# Designing a minibinder against a Nocardia acetyltransferase

The target was ribosomal-protein-alanine N-acetyltransferase from Nocardia.

Target sequence: MTTDAETVLYREPTRADLPDIQMIDSAAFRDRYPLFVLRQLLVADSSRCVVAVEPGDDEDRLVGYALTMMGEGSRAWLISLAVSPDRRGRGYGRGLLDRSVSTCRRKGDADEVCLTVDPRNLAAYSLFSDFGFVLYDHEERYFGDNEPRDVLAYKLLSLR

Starting binder sequence: MKKSEIRKILKKLEKLIKKFNKYLDKGNIEDFDDYIDNGDEDEEVPEEAVKIYYKIKKLIEELR

Predicted complex (target, then binder):
């Protein structure tokens, strides 16, 4: 068995990962997903989900996750993506995004990957935009409280 | 159940989660499924939070 404590690994999550996923979500977002929501989303299709793991001497550390699910109209939705605050700036967000998109491309049942993002969250917006997501729609009053959201999309079948 | 307008479902889900979290801002129930199933840790929850919990679970099932 070969291990590399300095190498970040990306793998499919299991139910045992849920507490660590929740901790990352809680640290990353003000409006965090409760554990029961994360569990239900993961159970729906864990094969489209990914965690980023830093191997350690005694135990591995989960440092990020992305949850994606299929929707109608051949659109997959990246519902949540987060990296531990103390592990940002290391490319993990892009790595999680890349694996989520690659999984959807490999499965072949989606034409695009979509997400919603608060346009005021500049770090997240830059990540998606730099990766190649493009603006699909904008809603100024997404929740009726003047909370804007952009819908971004990444086309899977148009890349050559 | 048909999945129509997944975008609408996700929008409603996010709104319900915001409302749910406001009820549990002080409480630290890590696993609400477990709370409902077993009934009784030392956490106190408003009845409204329980109602929202069920609405959220139903809504996520509509995504499937």
């Amino acid at each position: 068995m070969t291990t590399d404590a300095e190498t970040v690994l990306y793998r499919e999550p299991t139910r045992a990962d849920l507490p660590d996923i929740q901790m990352i979500d809680s640290a990353a977002f003000r409006d965090r997903y409760p554990l029961f929501v994360l569990r239900q989303l993961l159970v729906a299709d864990s094969s489209r989900c990914v965690v980023a793991v830093e191997p350690g001497d005694d135990e591995d550390r989960l440092v990020g996750y992305a949850l994606t699910m299929m929707g109608e109209g051949s659109r997959a939705w990246l519902i949540s993506l987060a990296v531990s605050p103390d592990r940002r700036g290391r490319g993990y967000g892009r790595g999680l995004l890349d694996r989520s998109v690659s999984t959807c491309r490999r499965k072949g049942d989606a034409d695009e990957v979509c997400l919603t993002v608060d346009p005021r969250n500049l770090a997240a917006y830059s990540l998606f935009s730099d990766f190649g997501f493009v603006l699909y729609d904008h809603e100024e009053r997404y929740f009726g409280d003047n909370e804007p959201r952009d819908v971004l999309a990444y086309k899977l079948l148009s890349l050559r | 159940m048909k999945k129509s307008e997944i975008r609408k479902i996700l929008k409603k889900l996010e709104k319900l989660i915001k409302k749910f979290n406001k009820y549990l801002d002080k409480g630290n129930i890590e696993d609400f499924d477990d709370y409902i199933d077993n009934g009784d840790e030392d956490e106190e929850v408003p009845e409204e939070a329980v109602k929202i919990y069920y609405k959220i679970k139903k809504l996520i099932e509509e995504l499937r």

All structures and effects on binding described here were computed, not measured.

## The start of helix 1 and the target's strands

The first variant carried R7F in helix 1, where arginine had rested against target W77 and formed a salt bridge with D137. The substitution was expected to enhance affinity and was kept. F7 lay against target E139, Y142 and V151, and binder L10 and K11 gained backbone hydrogen bonds with Y142. Burying a ring on this partly nonpolar surface probably outweighed the lost charge pair.

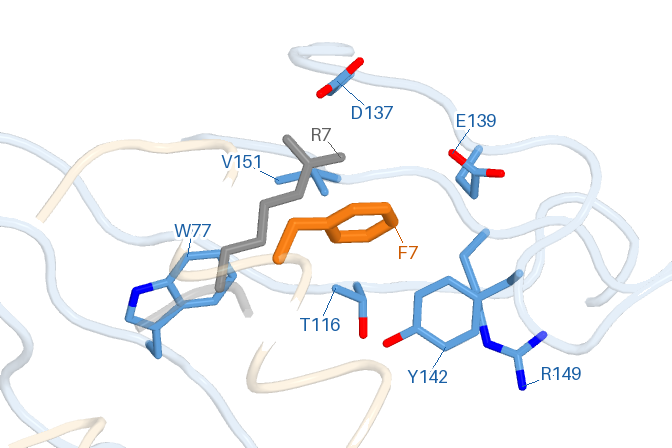
R7F near target W77, D137, Y142 and V151, with the old side chain gray, the new one orange and target residues blue. Here and below, any dashes link polar atoms that lie close in one sampled model; the discussion ignores those that don't recur across predictions.

K3M/E30Q came next. K3 had touched target Y136, while E30, in a binder loop, had hydrogen-bonded to target Q22 and paired with R32. The calculation favored this variant, which became the parent sequence. M3 reached across target R75, W77, Y136 and V151, whereas Q30 only grazed R32 and L35. Methionine's flexible, nonpolar chain offers a plausible explanation, although neither substitution was tested alone.

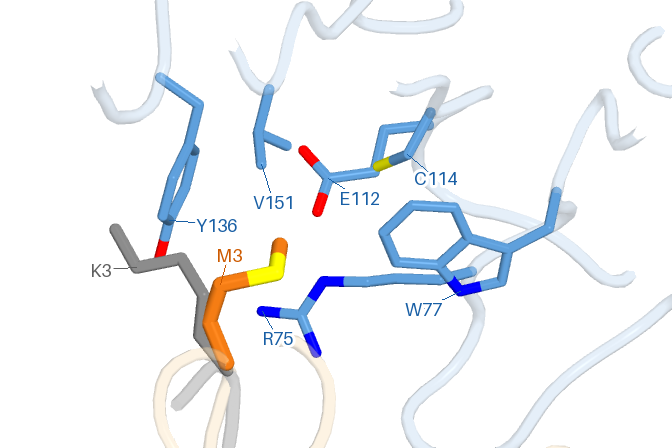
K3M among target R75, W77, Y136 and V151.

M3D put a short acid in place of that broadly packed methionine. It was expected to reduce affinity and was dropped. D3 formed a salt bridge with target R75 and a hydrogen bond with Y136, but no longer reached W77 or V151. The polar bonds apparently did not repay the lost packing.

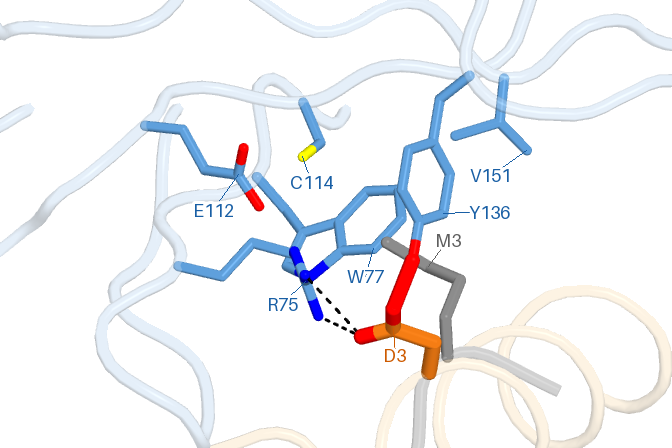
M3D beside target R75, W77 and Y136.

## Helix 3 and the neighboring end of helix 1

In helix 3, K57 lay against target F36 and Q40 and made a backbone hydrogen bond with Q40. K57S was strongly disfavored by the calculation. Serine still hydrogen-bonded to Q40, but the packing and the backbone bond disappeared, as did binder E61's bond to Q40. Lysine's long hydrocarbon stem may have helped seat this helix.

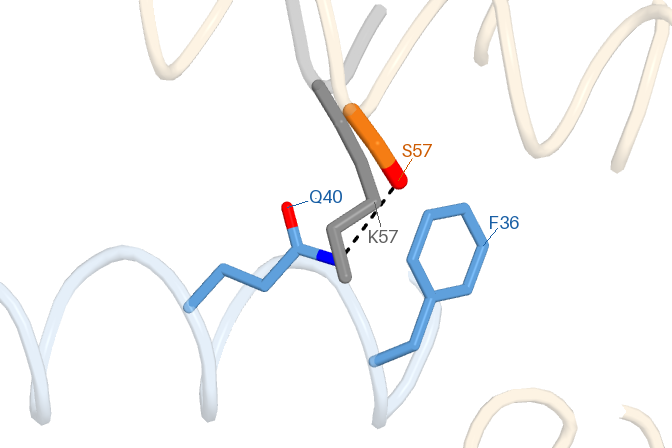
K57S with target F36 and Q40.

M3L exchanged the parent's methionine, which spanned target R75, W77, Y136 and V151, for another nonpolar residue. A large reduction in affinity was expected. Leucine retained only W77 and Y136, suggesting that a slender, unbranched shape mattered as well as hydrophobicity. Why it fared worse than aspartate was unclear from the contacts.

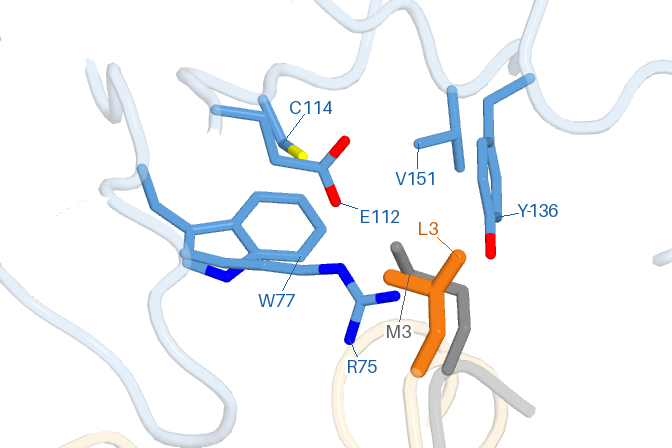
M3L near target R75, W77, Y136 and V151.

L63H altered the end of helix 3, where leucine had leaned on target M69. The calculation strongly disfavored it. Histidine merely brushed M69 and M70, while binder I60 lost target V37 and binder E14 lost its salt bridge with target R149. A polar ring probably suited methionine poorly and shifted the binder.

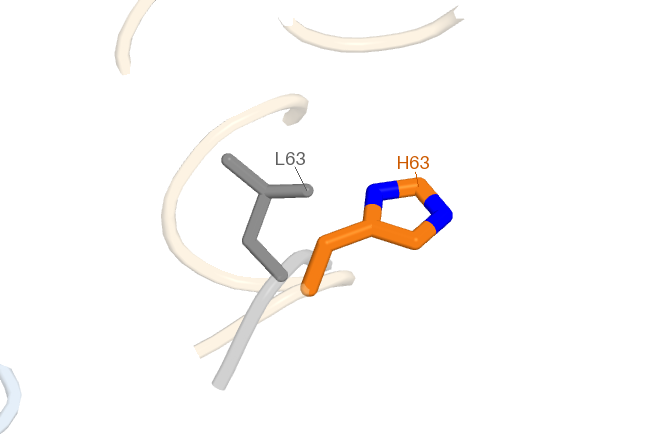
L63H, with the old binder laid onto the new pose and no target residue close enough to draw.

## Helix 1 and the approach to helix 2

In N21G/Q30N, the first substitution removed a helix 1 asparagine that touched target R32 and hydrogen-bonded to its backbone; the second shortened a glutamine that hardly met R32 and L35. The pair was expected to reduce affinity greatly, and the binder could not be placed reliably. Glycine cannot supply a side-chain hydrogen bond and tends to destabilize helices, making it the likelier cause, though Q30N could not be excluded.

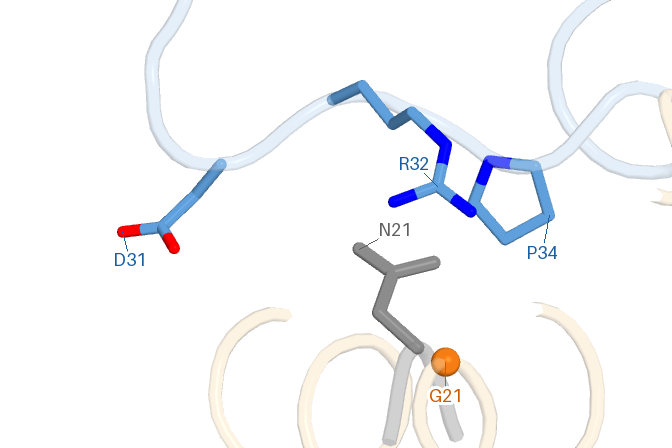
N21G near target D31, R32 and P34, with the variant laid onto the earlier design's pose.

The binder's D31, in the loop before helix 2, touched target L35 and formed a salt bridge with R39. D31I was heavily disfavored by the calculation. No dependable binding arrangement emerged, so new contacts could not be assigned. Isoleucine cannot balance R39's charge and may also have disturbed the loop.

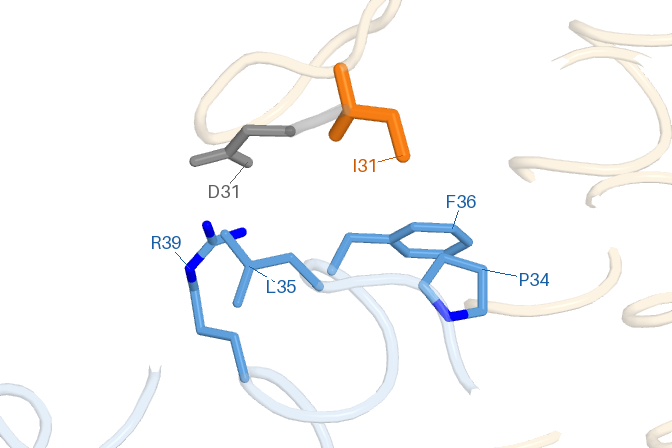
D31I near target L35, F36 and R39.

F7R restored the original arginine in place of the ring that lay on target E139, Y142 and V151. This reversal was expected to reduce affinity sharply. R7 recovered the salt bridge with target D137 and still touched V151, but left E139 and Y142. As in the first variant, aromatic packing seemed more valuable here than charge pairing.

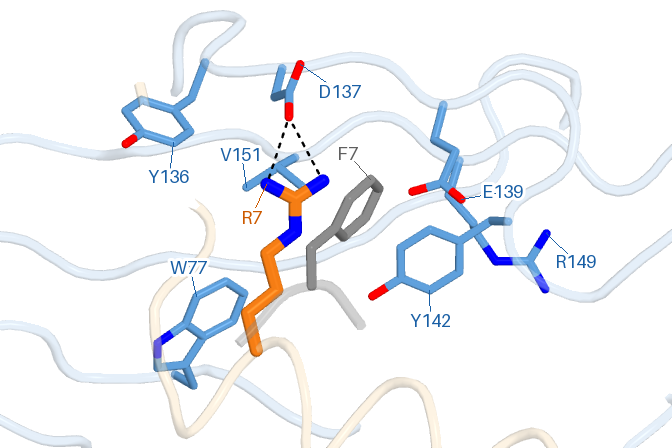
F7R among target D137, E139, Y142 and V151.

D33I replaced a helix 2 aspartate that rested on target F36 and also paired with R39. The calculation strongly disfavored the variant and yielded no trustworthy placement. Together with D31I, this suggested that R39 needed both acidic partners, despite the nonpolar residues around it.

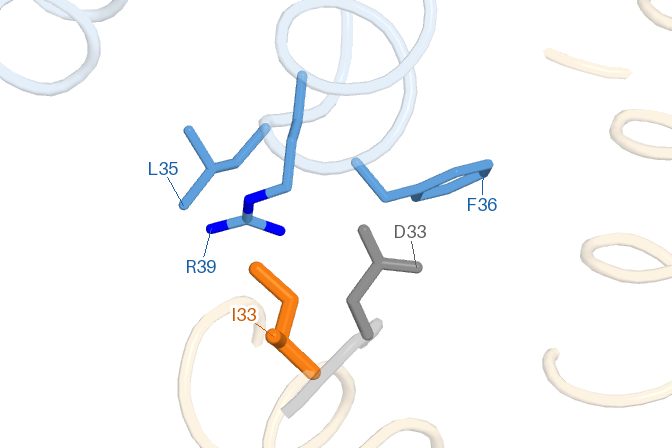
D33I near target L35, F36 and R39, with the variant laid onto the earlier design's pose.

## Around target E72 and W77

E5K/I6F changed adjacent helix 1 residues: E5 had no stable target contact, and I6 touched target W77. The combination was expected to reduce affinity. F6 contacted target M70, G71 and W77, and both new residues made backbone hydrogen bonds with E72. Binder M3, however, lost R75 and W77, so the larger ring may have crowded it out.

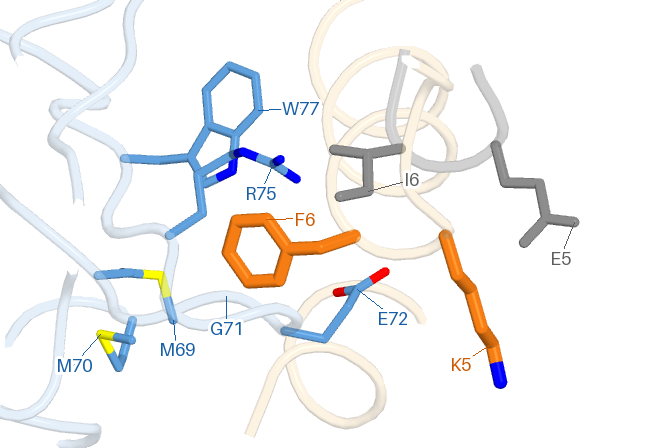
E5K/I6F near target M70, G71, E72 and W77.

I6F/K57S combined the same replacement of the W77-facing isoleucine with removal of the lysine lying on target F36 and Q40. It was strongly disfavored by the calculation. F6 reached target M69, G71, E72 and W77, but binder M3 lost R75, W77 and Y136, and S57 made only a hydrogen bond to Q40. K57S alone had fared similarly, so the ring's own effect was uncertain.

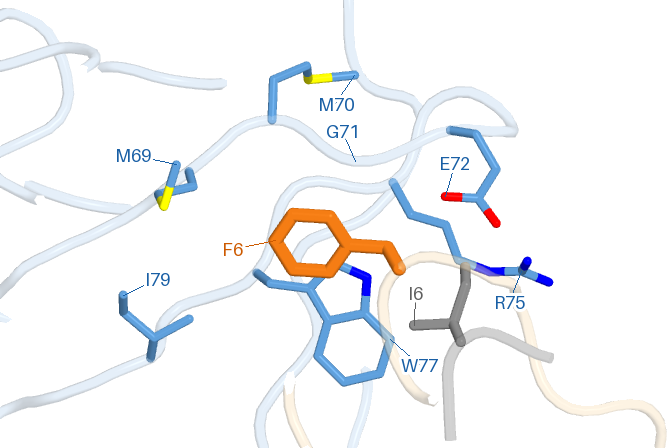
I6F beside target M69, G71, E72 and W77.

M3D/I6F replaced both the methionine spanning target R75, W77, Y136 and V151 and the isoleucine on W77. Affinity was expected to fall, as with M3D alone. F6 again lay along target M69, G71 and W77, while D3 held no lasting contact and binder M1 moved onto R75, W77 and Y136. This rearrangement apparently did not make up for losing M3.

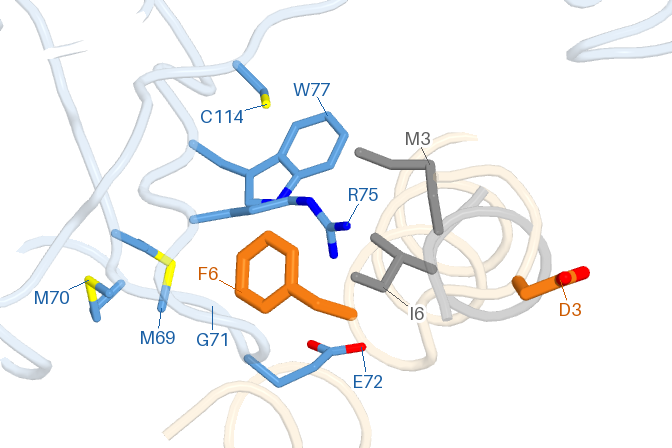
M3D/I6F near target M69, G71, R75 and W77.

## Around target F36 and Q40, and along helix 1

K57T/R64E replaced the lysine on target F36 and Q40 and the terminal arginine on target A44 and M69. A large reduction in affinity was expected. T57 touched and hydrogen-bonded to Q40 but lost F36 and the backbone bond, while E64 kept only A44. Both shorter side chains gave up packing, and either could have contributed.

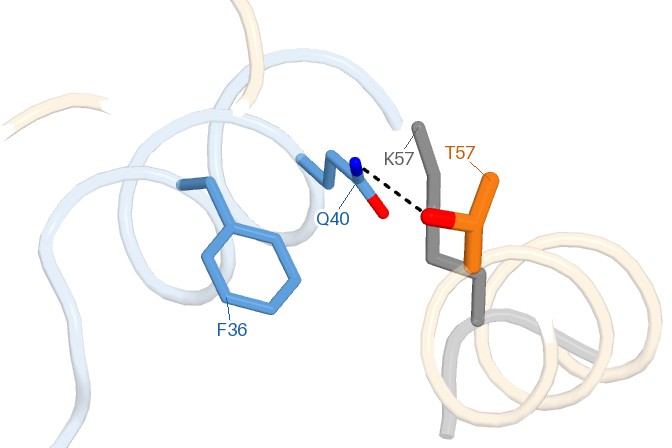
K57T beside target F36 and Q40.

E5K/K57S reversed the charge of a residue without steady contacts and again shortened the lysine on target F36 and Q40. The calculation strongly disfavored it. K5 touched target E72, but S57 offered only its hydrogen bond to Q40, and binder E61 again lost Q40. The change at position 57 was probably enough to explain the result.

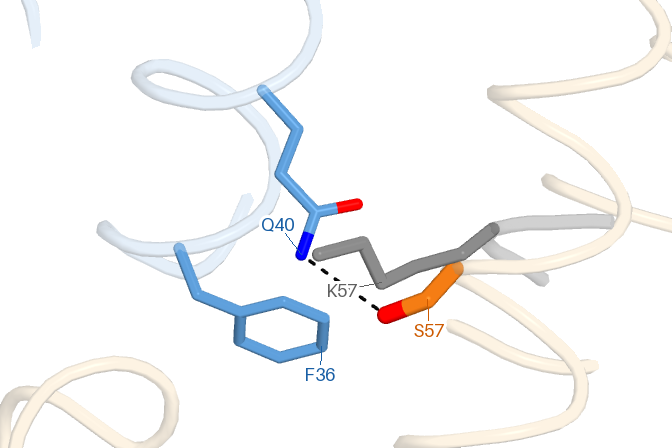
K57S, from the E5K/K57S variant, with target F36 and Q40.

I56V trimmed one carbon from a helix 3 residue resting on target F36. This was expected to reduce affinity substantially. Valine still touched F36, so the contacts did not explain the result; looser packing there or within the binder was one possibility.

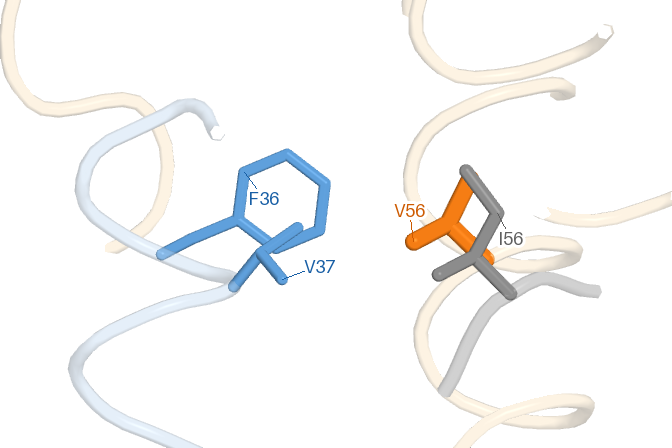
I56V near target F36 and V37.

F20V/L63Y replaced the helix 1 ring on target P34 and F36 and the leucine on target M69. The pair was strongly disfavored by the calculation. V20 kept the same partners and Y63 added a hydrogen bond to target E72, but binder K57 lost F36 and its backbone bond with Q40. A smaller residue at 20 or a polar ring at 63 may have unsettled helix 3.

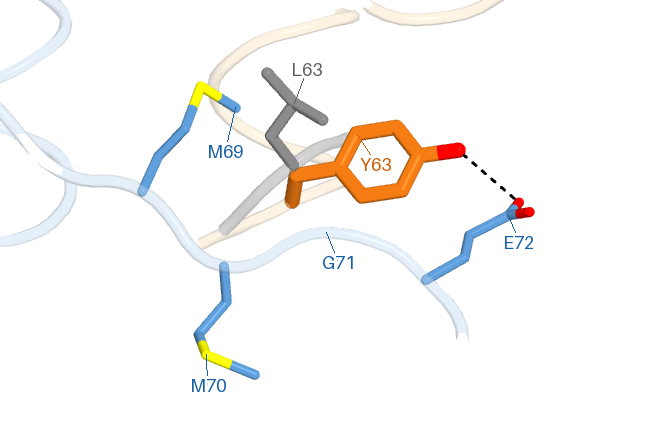
L63Y near target M69 and E72, with the old binder laid onto the new pose.

K11R/D25T changed two helix 1 residues: K11 had touched target F143, and D25 had paired with target R32. Affinity was expected to drop steeply. R11 moved to target Y142, adding a backbone hydrogen bond, while T25 made no persistent contact and binder N21 stopped packing against R32. Weaker anchoring at R32 was a plausible cause, but the effects were not separated.

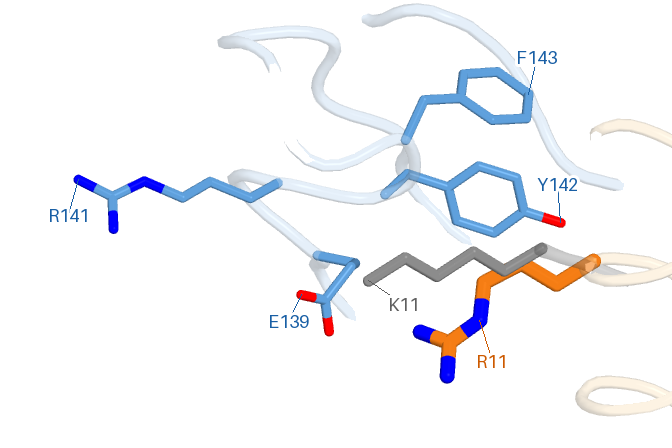
K11R beside target Y142 and F143.

K57N placed an amide where lysine had packed against target F36 and Q40. The calculation strongly disfavored it. N57 touched F36 and hydrogen-bonded to Q40, so F36 contact alone was insufficient. Like serine and threonine, it lacked the backbone bond with Q40, suggesting that lysine's length supported the precise fit there.

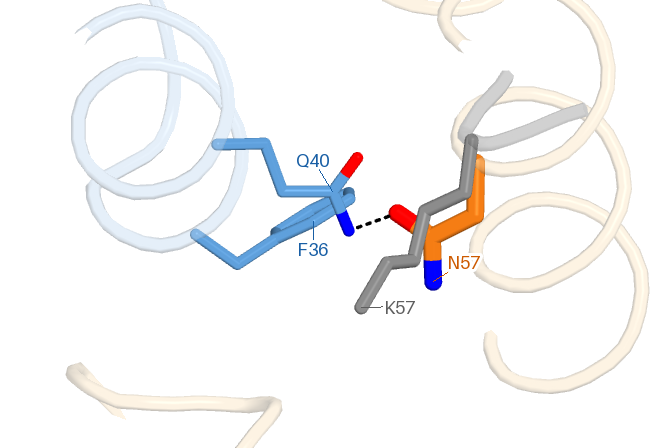
K57N with target F36 and Q40.

## The interface as a whole

The best design was the parent sequence carrying K3M/R7F/E30Q. It was expected to have much greater affinity than the starting binder, and its interface was predicted with confidence.

Final binder sequence: MKMSEIFKILKKLEKLIKKFNKYLDKGNIQDFDDYIDNGDEDEEVPEEAVKIYYKIKKLIEELR

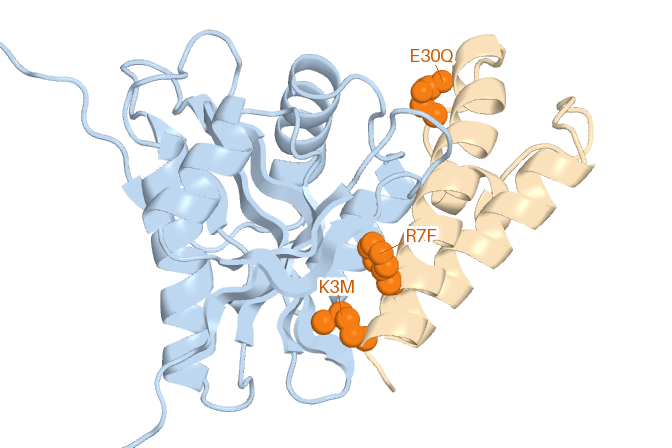
The final complex, with the target pale blue, the binder pale orange and side chains that differ from the start shown as orange spheres.

The predictions favored nonpolar packing at the start of helix 1: a flexible methionine at binder position 3 across target R75, W77, Y136 and V151, and an aromatic ring at 7 against Y142 and V151. Charged residues at either position fared worse even when they formed salt bridges, as did leucine at 3. No variant with phenylalanine at 6 was favored.

Around target F36 and Q40, the predictions favored full-sized side chains, namely isoleucine at binder position 56 and lysine at 57, rather than shorter replacements. Leucine at 63 suited target M69 better than histidine. Binder F20, N21 and D25, along target R32 to F36, also seemed worth keeping, although they were changed only in double variants.

Target R39 was the clearest place where the predictions favored charge: aspartates at binder positions 31 and 33, with isoleucine to be avoided at both. Elsewhere, they argued against trading close packing for an extra polar bond.